# Designing a minibinder against yeast Aim29

How can a small helical protein grip a surface that mixes positive charges, polar groups and exposed rings? Charged and polar groups need partners to replace the water they lose on binding, while rings favor close nonpolar cover. This is the problem posed by a site on Altered inheritance rate of mitochondria protein 29 (Aim29), from Saccharomycetales. All structures and binding effects here come from a structure prediction model and are presumably sensible estimates, not measurements.

Target: MSNQTAFDFNQEEPLTSSSTPLTSCTITVRVIKSFPYRNVKNIIFHDYDLMTKSPQDLFEDSMKYININGSFRPFRNVKYDTLKVYTHAHGSKTVNLVINFEHDDDPKWLLDINESDKKLSDYFIENETEISLYKLDDYITYKANPEEKW

Starting binder: SMLEALQAYLPDYLEAVRNIAKNNASEKDAEKVFRDYAREAFKFAEKNKDKKFTDAEIDKMFMQVMEQTLAKFKAEKQ

Structure prediction before any mutation:
Amino acid sequence: MSNQTAFDFNQEEPLTSSSTPLTSCTITVRVIKSFPYRNVKNIIFHDYDLMTKSPQDLFEDSMKYININGSFRPFRNVKYDTLKVYTHAHGSKTVNLVINFEHDDDPKWLLDINESDKKLSDYFIENETEISLYKLDDYITYKANPEEKW
Amino acid sequence: SMLEALQAYLPDYLEAVRNIAKNNASEKDAEKVFRDYAREAFKFAEKNKDKKFTDAEIDKMFMQVMEQTLAKFKAEKQ
């Protein structure tokens, strides 16, 4: 049987030259106050340990940030209850895409904000992942009739 | 105060206006229209200094300003 090591001509370096450790990721939480008006504001967590943080931890950290950071005052009058992966990289370029309508029933994309035993690394989450935080009832309403306000 | 609350809300609503406008209208023109309509809300707030508005009421005022802004640009596109 021939040795195939001589044919390992993967001369491309990976597009990302290093794997950022899962213990020190940058992740973005997209706080969605309003789907039709696109009132969206980002929280960026640096040095986030995906191996120790759970969905419950992420929800609590996000709510703490919203309640403490003065610039988030306009975002405090929504009962956020849902975390869902938006994209690993920059998402779709559509004018209306404020959230990913797919994967609502995929347990790797939809996080349970009460889950404290599973870790974020158990989900479809890695460095530079964007995750949407929203009120489920508002999402259901918008998905059923995604109005363009322009 | 009501004025403080309006000032806290204005930057985020301006960002929303810019995001909506970038593919349909000039961002500059949409911001100008929104600021003009929001100025009337500030005048109303000064007239009612003794009335305390909740954050939900302030949000509703700005959503109405958004609707006015959108309606103006829909009319201009026709």

The 78-residue binder meets the site mainly through helices 1 and 3. Each round mutates the working design, the best so far, and is compared with it.

1. M63I changes a helix 3 methionine that rests against target Y37. No real change in affinity is predicted, and the working design stays. Isoleucine touches the same ring, so either nonpolar shape appears to serve.

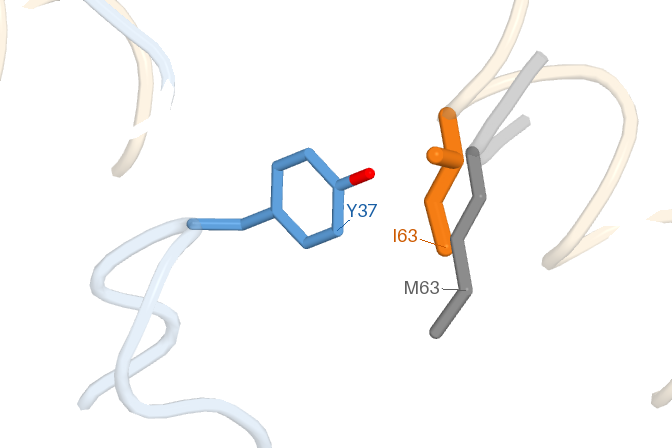
M63I beside target Y37, with the old side chain gray, the new one orange and target residues blue. These views use one predicted model apiece and draw its polar contacts as dashes; the text follows the consensus of the predictions, so the two can differ.

2. E4Y/Y9Q replaces a loop glutamate with no steady target contact and a helix 1 tyrosine lying on target P74. The pair is expected to enhance affinity greatly and becomes the working design. The binder shifts: Q9 meets target R73, binder D12 trades its salt bridge with target K41 for one with R73, and binder Y13 settles on P74. Y4 has no steady contact here. The new seating may explain the gain, but neither mutation can be credited alone.

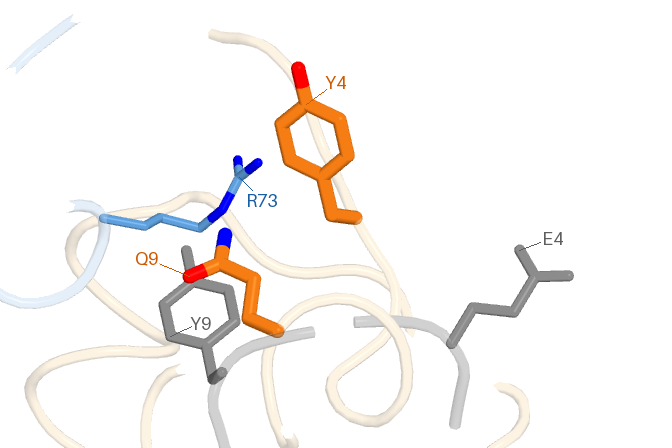
E4Y/Y9Q near target R73.

3. Y13D/A56D alters the tyrosine now on target P74 and a helix 3 alanine that grazes target N77. The predicted effect is strongly negative, and the pair is dropped. The model cannot place this variant reliably. Losing the ring over the proline is a plausible cause, though the charge at 56 may contribute.

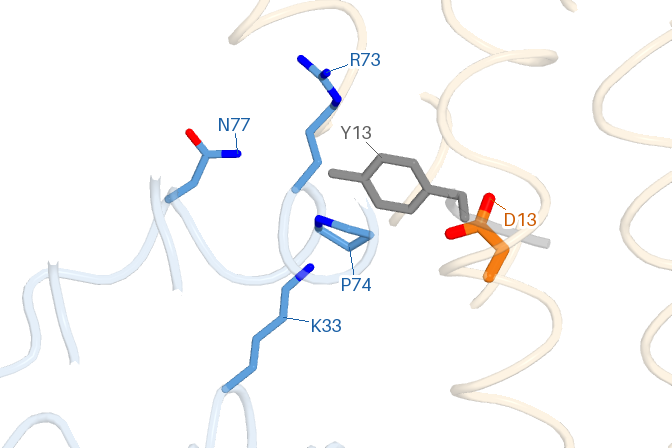
Y13D with target K33, R73, P74 and N77.

4. K74S shortens a helix 3 lysine that hydrogen-bonds to the backbone of target K149 and leans on target W150. It is predicted to be harmless, but is not adopted. Serine keeps no steady contact, while binder N24 and A25 engage W150, perhaps compensating.

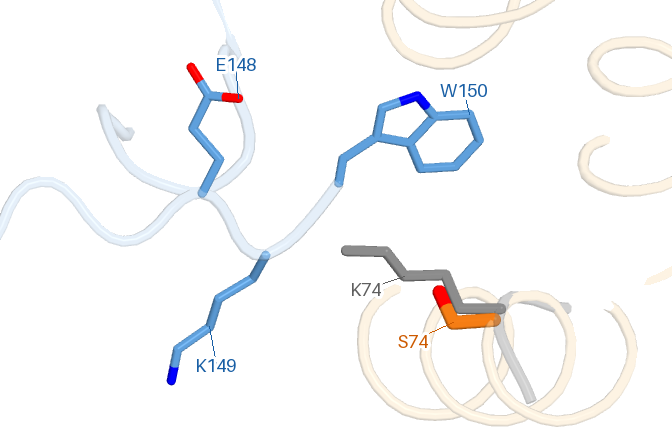
K74S with target E148, K149 and W150.

5. D12Y/A25L replaces the helix 1 aspartate paired with target R73 and a loop alanine that just reaches target W150. This is expected to help, and both mutations enter the working design. Y12 lies across target G70, R73 and P74, and L25 covers part of W150. Together, the added contacts seem to outweigh the lost salt bridge.

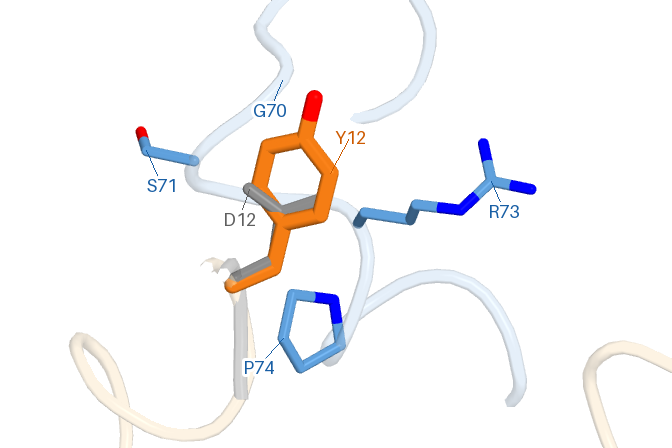
D12Y with target G70, S71, R73 and P74.

6. I20H/K74F changes a helix 1 isoleucine touching target N39 and W150, and the lysine bonded to the backbone of target K149 and W150. The pair is expected to reduce affinity and is set aside. H20 gains a hydrogen bond to N39, but F74 only rests on W150, and binder E15 loses its salt bridge to target K41. Since serine was tolerated at 74, suspicion falls on a polar ring at 20 or a bulky one at 74.

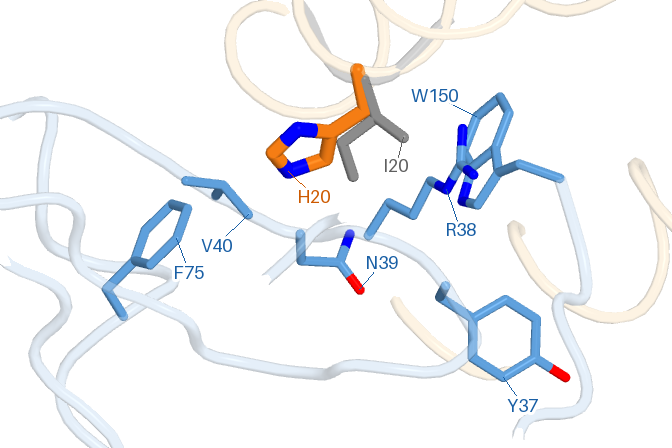
I20H with target Y37, R38, N39, V40, F75 and W150.

7. Q9L/M66F alters the glutamine against target R73 and a helix 3 methionine spanning target Y37 and W150. The combination is predicted to be very damaging and is discarded. No dependable binding arrangement emerges. Leucine cannot hydrogen-bond to arginine, and phenylalanine may be too rigid for the methionine's space; either could be responsible.

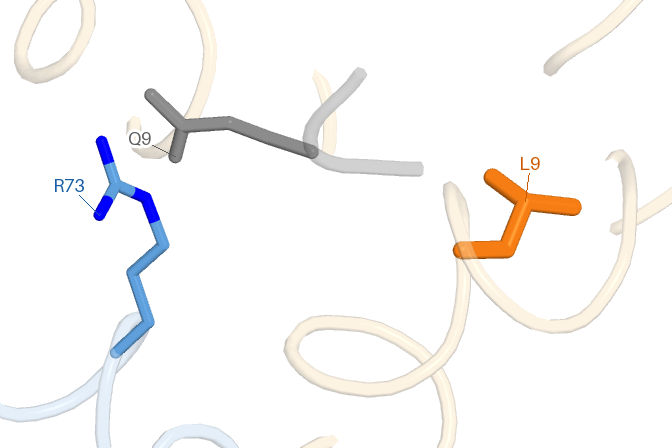
Q9L beside target R73.

8. D59R/E67K reverses two helix 3 charges: D59 forms a salt bridge with target K33, and E67 lies against target Y37. This is expected to hurt badly, so both acids stay. The variant's placement is uncertain, probably because it brings positive charges to a site already rich in lysine and arginine.

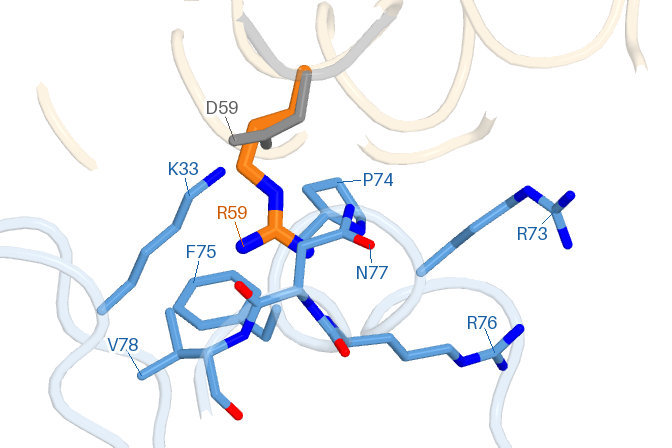
D59R with target K33, R73, P74, F75, R76, N77 and V78.

9. L25I/K74R makes conservative swaps at the leucine on target W150 and the lysine bonded to the nearby target backbone. Both together are predicted to be tolerated, without a gain that would change the working design. I25 still touches W150 and R74 bonds to its backbone, largely preserving the local chemistry.

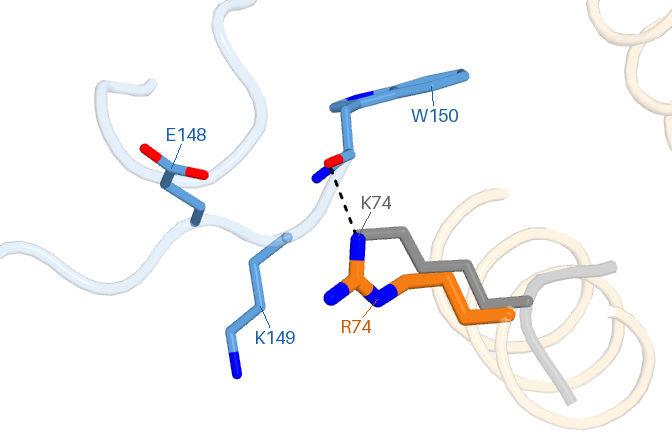
K74R with target E148, K149 and W150.

10. Q9A/D59G trims away the binder's partners for target R73 and K33. The predicted effect is sharply negative, and neither mutation is kept. The model finds no convincing fit. Both polar partners are gone, and glycine may also loosen helix 3.

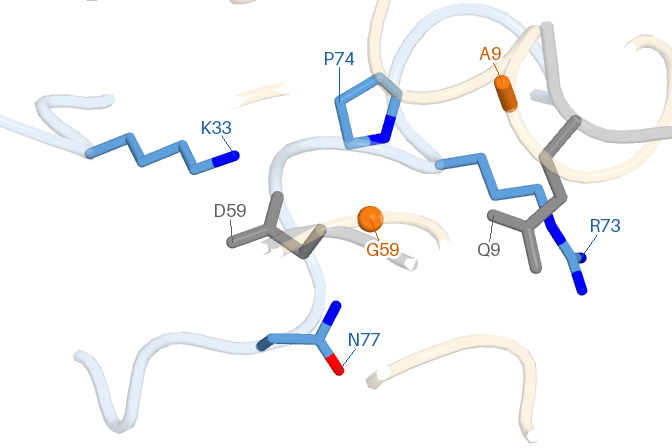
Q9A/D59G with target K33, R73, P74 and N77.

11. D59L changes only the aspartate paired with target K33. Predicted affinity falls steeply, so D59 remains. Leucine reaches target P74 but cannot form the salt bridge, and binder D55 loses its backbone hydrogen bond with target N77. The negative charge at 59 appears important, which could also account for rounds 8 and 10.

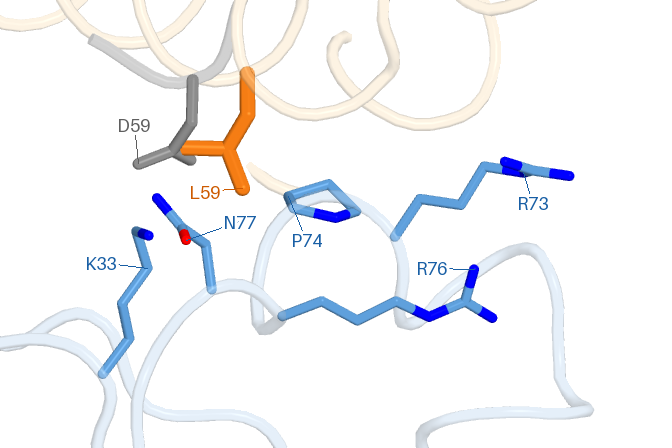
D59L with target K33, R73, P74, R76 and N77.

12. Q9Y/Y12T restores the original tyrosine in place of the glutamine on target R73, and shrinks the residue covering target G70, R73 and P74. The pair is predicted to be very harmful and goes no further. No reliable complex results. The starting design accommodated Y9, so the trouble may lie in losing the ring at 12, or in disturbing both R73 contacts together.

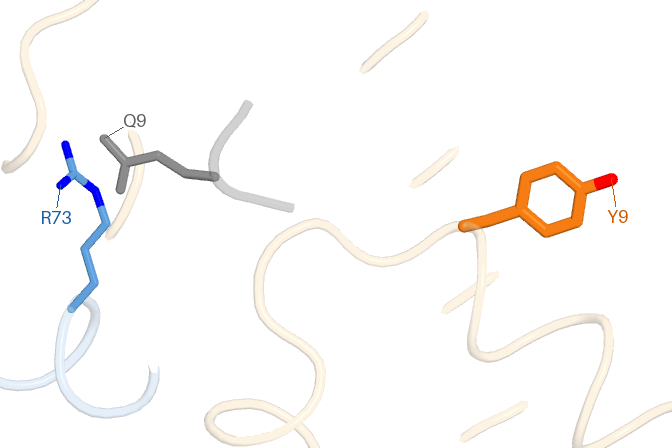
Q9Y beside target R73.

13. D55E lengthens a helix 3 acid that pairs with target R73 and makes a backbone hydrogen bond with target N77. It is predicted to be harmless, and the working design keeps D55. Glutamate retains the salt bridge without the N77 bond, suggesting that this bond is dispensable.

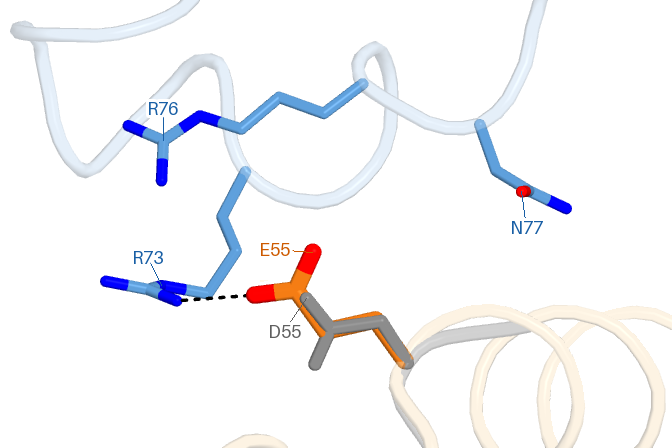
D55E with target R73, R76 and N77.

14. A21G/M66R alters a helix 1 alanine on target W150 and the methionine touching target Y37 and W150. The pair is expected to reduce affinity severely and is not retained. The model cannot settle on a bound position. Glycine removes a methyl group and may weaken the helix, while arginine puts charge among the rings; their effects cannot be separated.

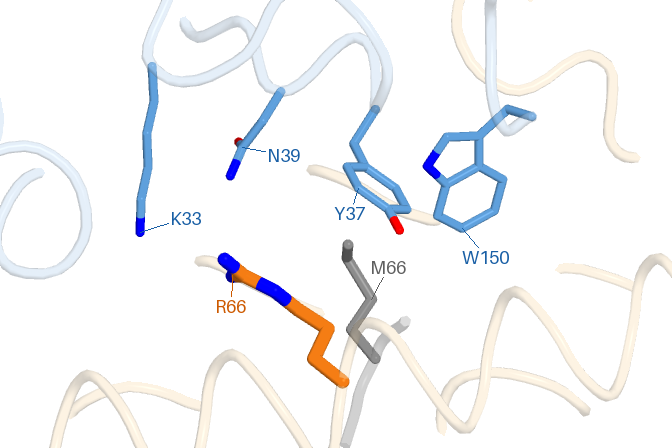
M66R with target K33, Y37, N39 and W150.

15. Y13F removes just the hydroxyl from the helix 1 tyrosine on target P74. This is expected to hurt greatly, and Y13 stays. Phenylalanine still lies on the proline, so the contacts do not explain the loss. The hydroxyl seems to matter, although no partner for it is evident.

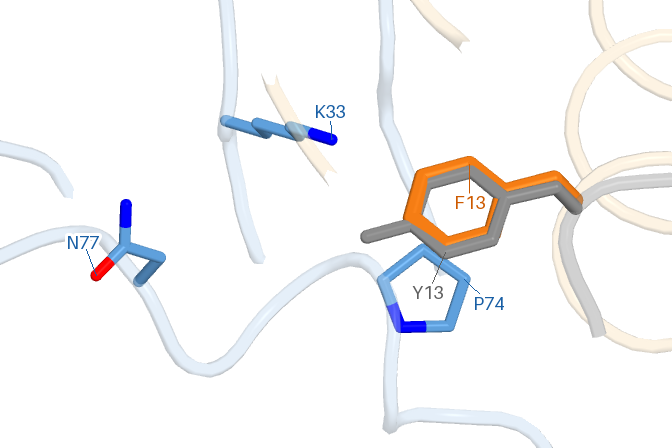
Y13F with target K33, P74 and N77.

16. A16N enlarges a helix 1 alanine that touches target P74. The mutation is predicted to be advantageous and joins the working design. Asparagine keeps the proline contact and hydrogen-bonds to target N39, while binder M63 now reaches target K33. The amide probably helps by satisfying a polar group that alanine could not.

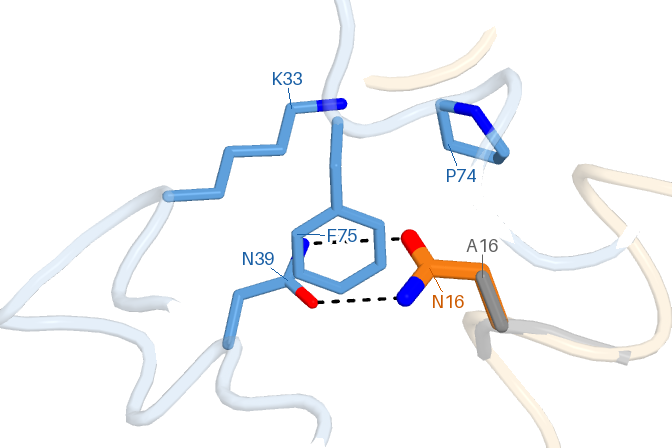
A16N with target K33, N39, P74 and F75.

17. E15L/I20Y replaces the helix 1 glutamate paired with target K41 and the isoleucine against target N39 and W150. The predicted effect is strongly negative, leaving the working design unchanged. L15 only brushes target S71, Y20 extends to target F75, and binder N16 switches its hydrogen bond from N39 to the S71 backbone. The lost salt bridge, crowding at 20, or both may be to blame.

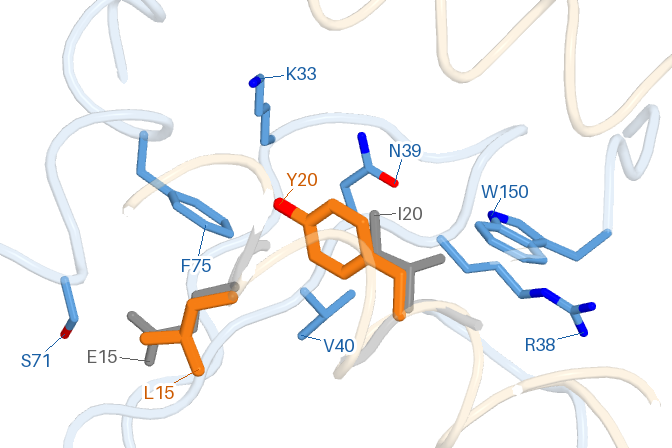
E15L/I20Y with target K33, R38, N39, V40, S71, F75 and W150.

18. L25E puts an acid in place of the loop leucine on target W150. It is predicted to be highly damaging and is rejected. Glutamate makes no steady contact, the binder shifts, and binder N16, N24 and L70 lose contacts with target N39, R38 and Y37, respectively. Charge apparently suits this spot poorly, given that alanine, leucine and isoleucine are all accommodated.

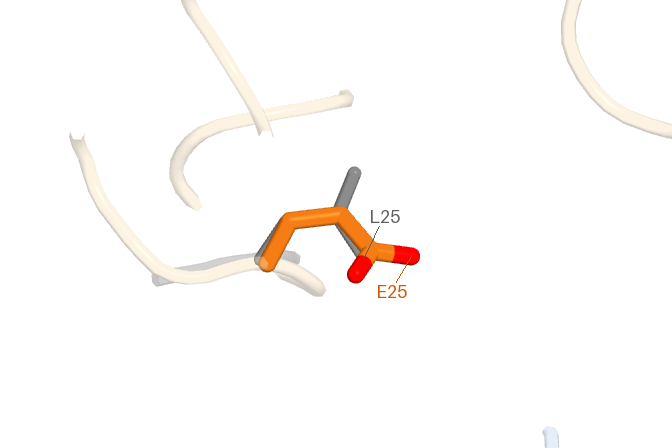
L25E, with no target residue near enough to be drawn.

The best design is that of round 16, carrying E4Y/Y9Q/D12Y/A16N/A25L. It is predicted to bind far better than the start, with a confidently modelled interface in which both Y4 and Q9 hydrogen-bond to target R73.

Final binder: SMLYALQAQLPYYLENVRNIAKNNLSEKDAEKVFRDYAREAFKFAEKNKDKKFTDAEIDKMFMQVMEQTLAKFKAEKQ

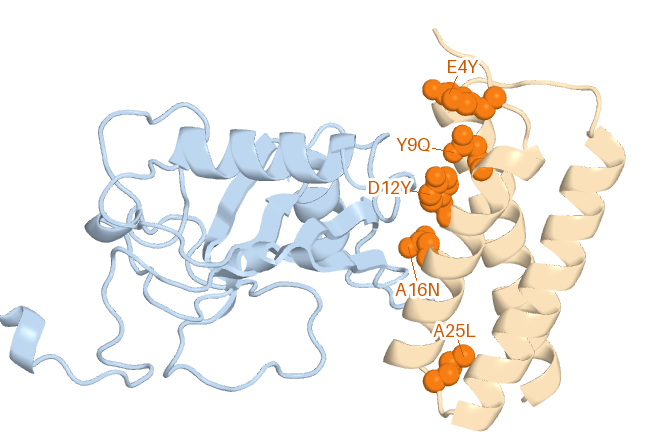
The final complex, with the target pale blue, the binder pale orange and side chains that differ from the start as orange spheres.

The predictions favor a binder that answers this target's positive charges with acids. The clearest case is D59 opposite target K33, supported by aspartate or glutamate at 55 for target R73 and, less certainly, E15 for target K41. Around target R73 and P74, they favor tyrosine at 13 and, on evidence from paired mutations, Y4, Q9 and Y12. Asparagine at 16 supplies a partner for target N39.

Target W150 and Y37 appear to want nonpolar cover from binder I20, A21, M66, L70 and leucine or isoleucine at 25, while positions 63 and 74 allow some variation. The predictions argue against removing the acid at 59 or the hydroxyl at 13, and against placing an acid at 25. More tentatively, they discourage rings at 20 and 66 and new positive charges on the binding face of helix 3.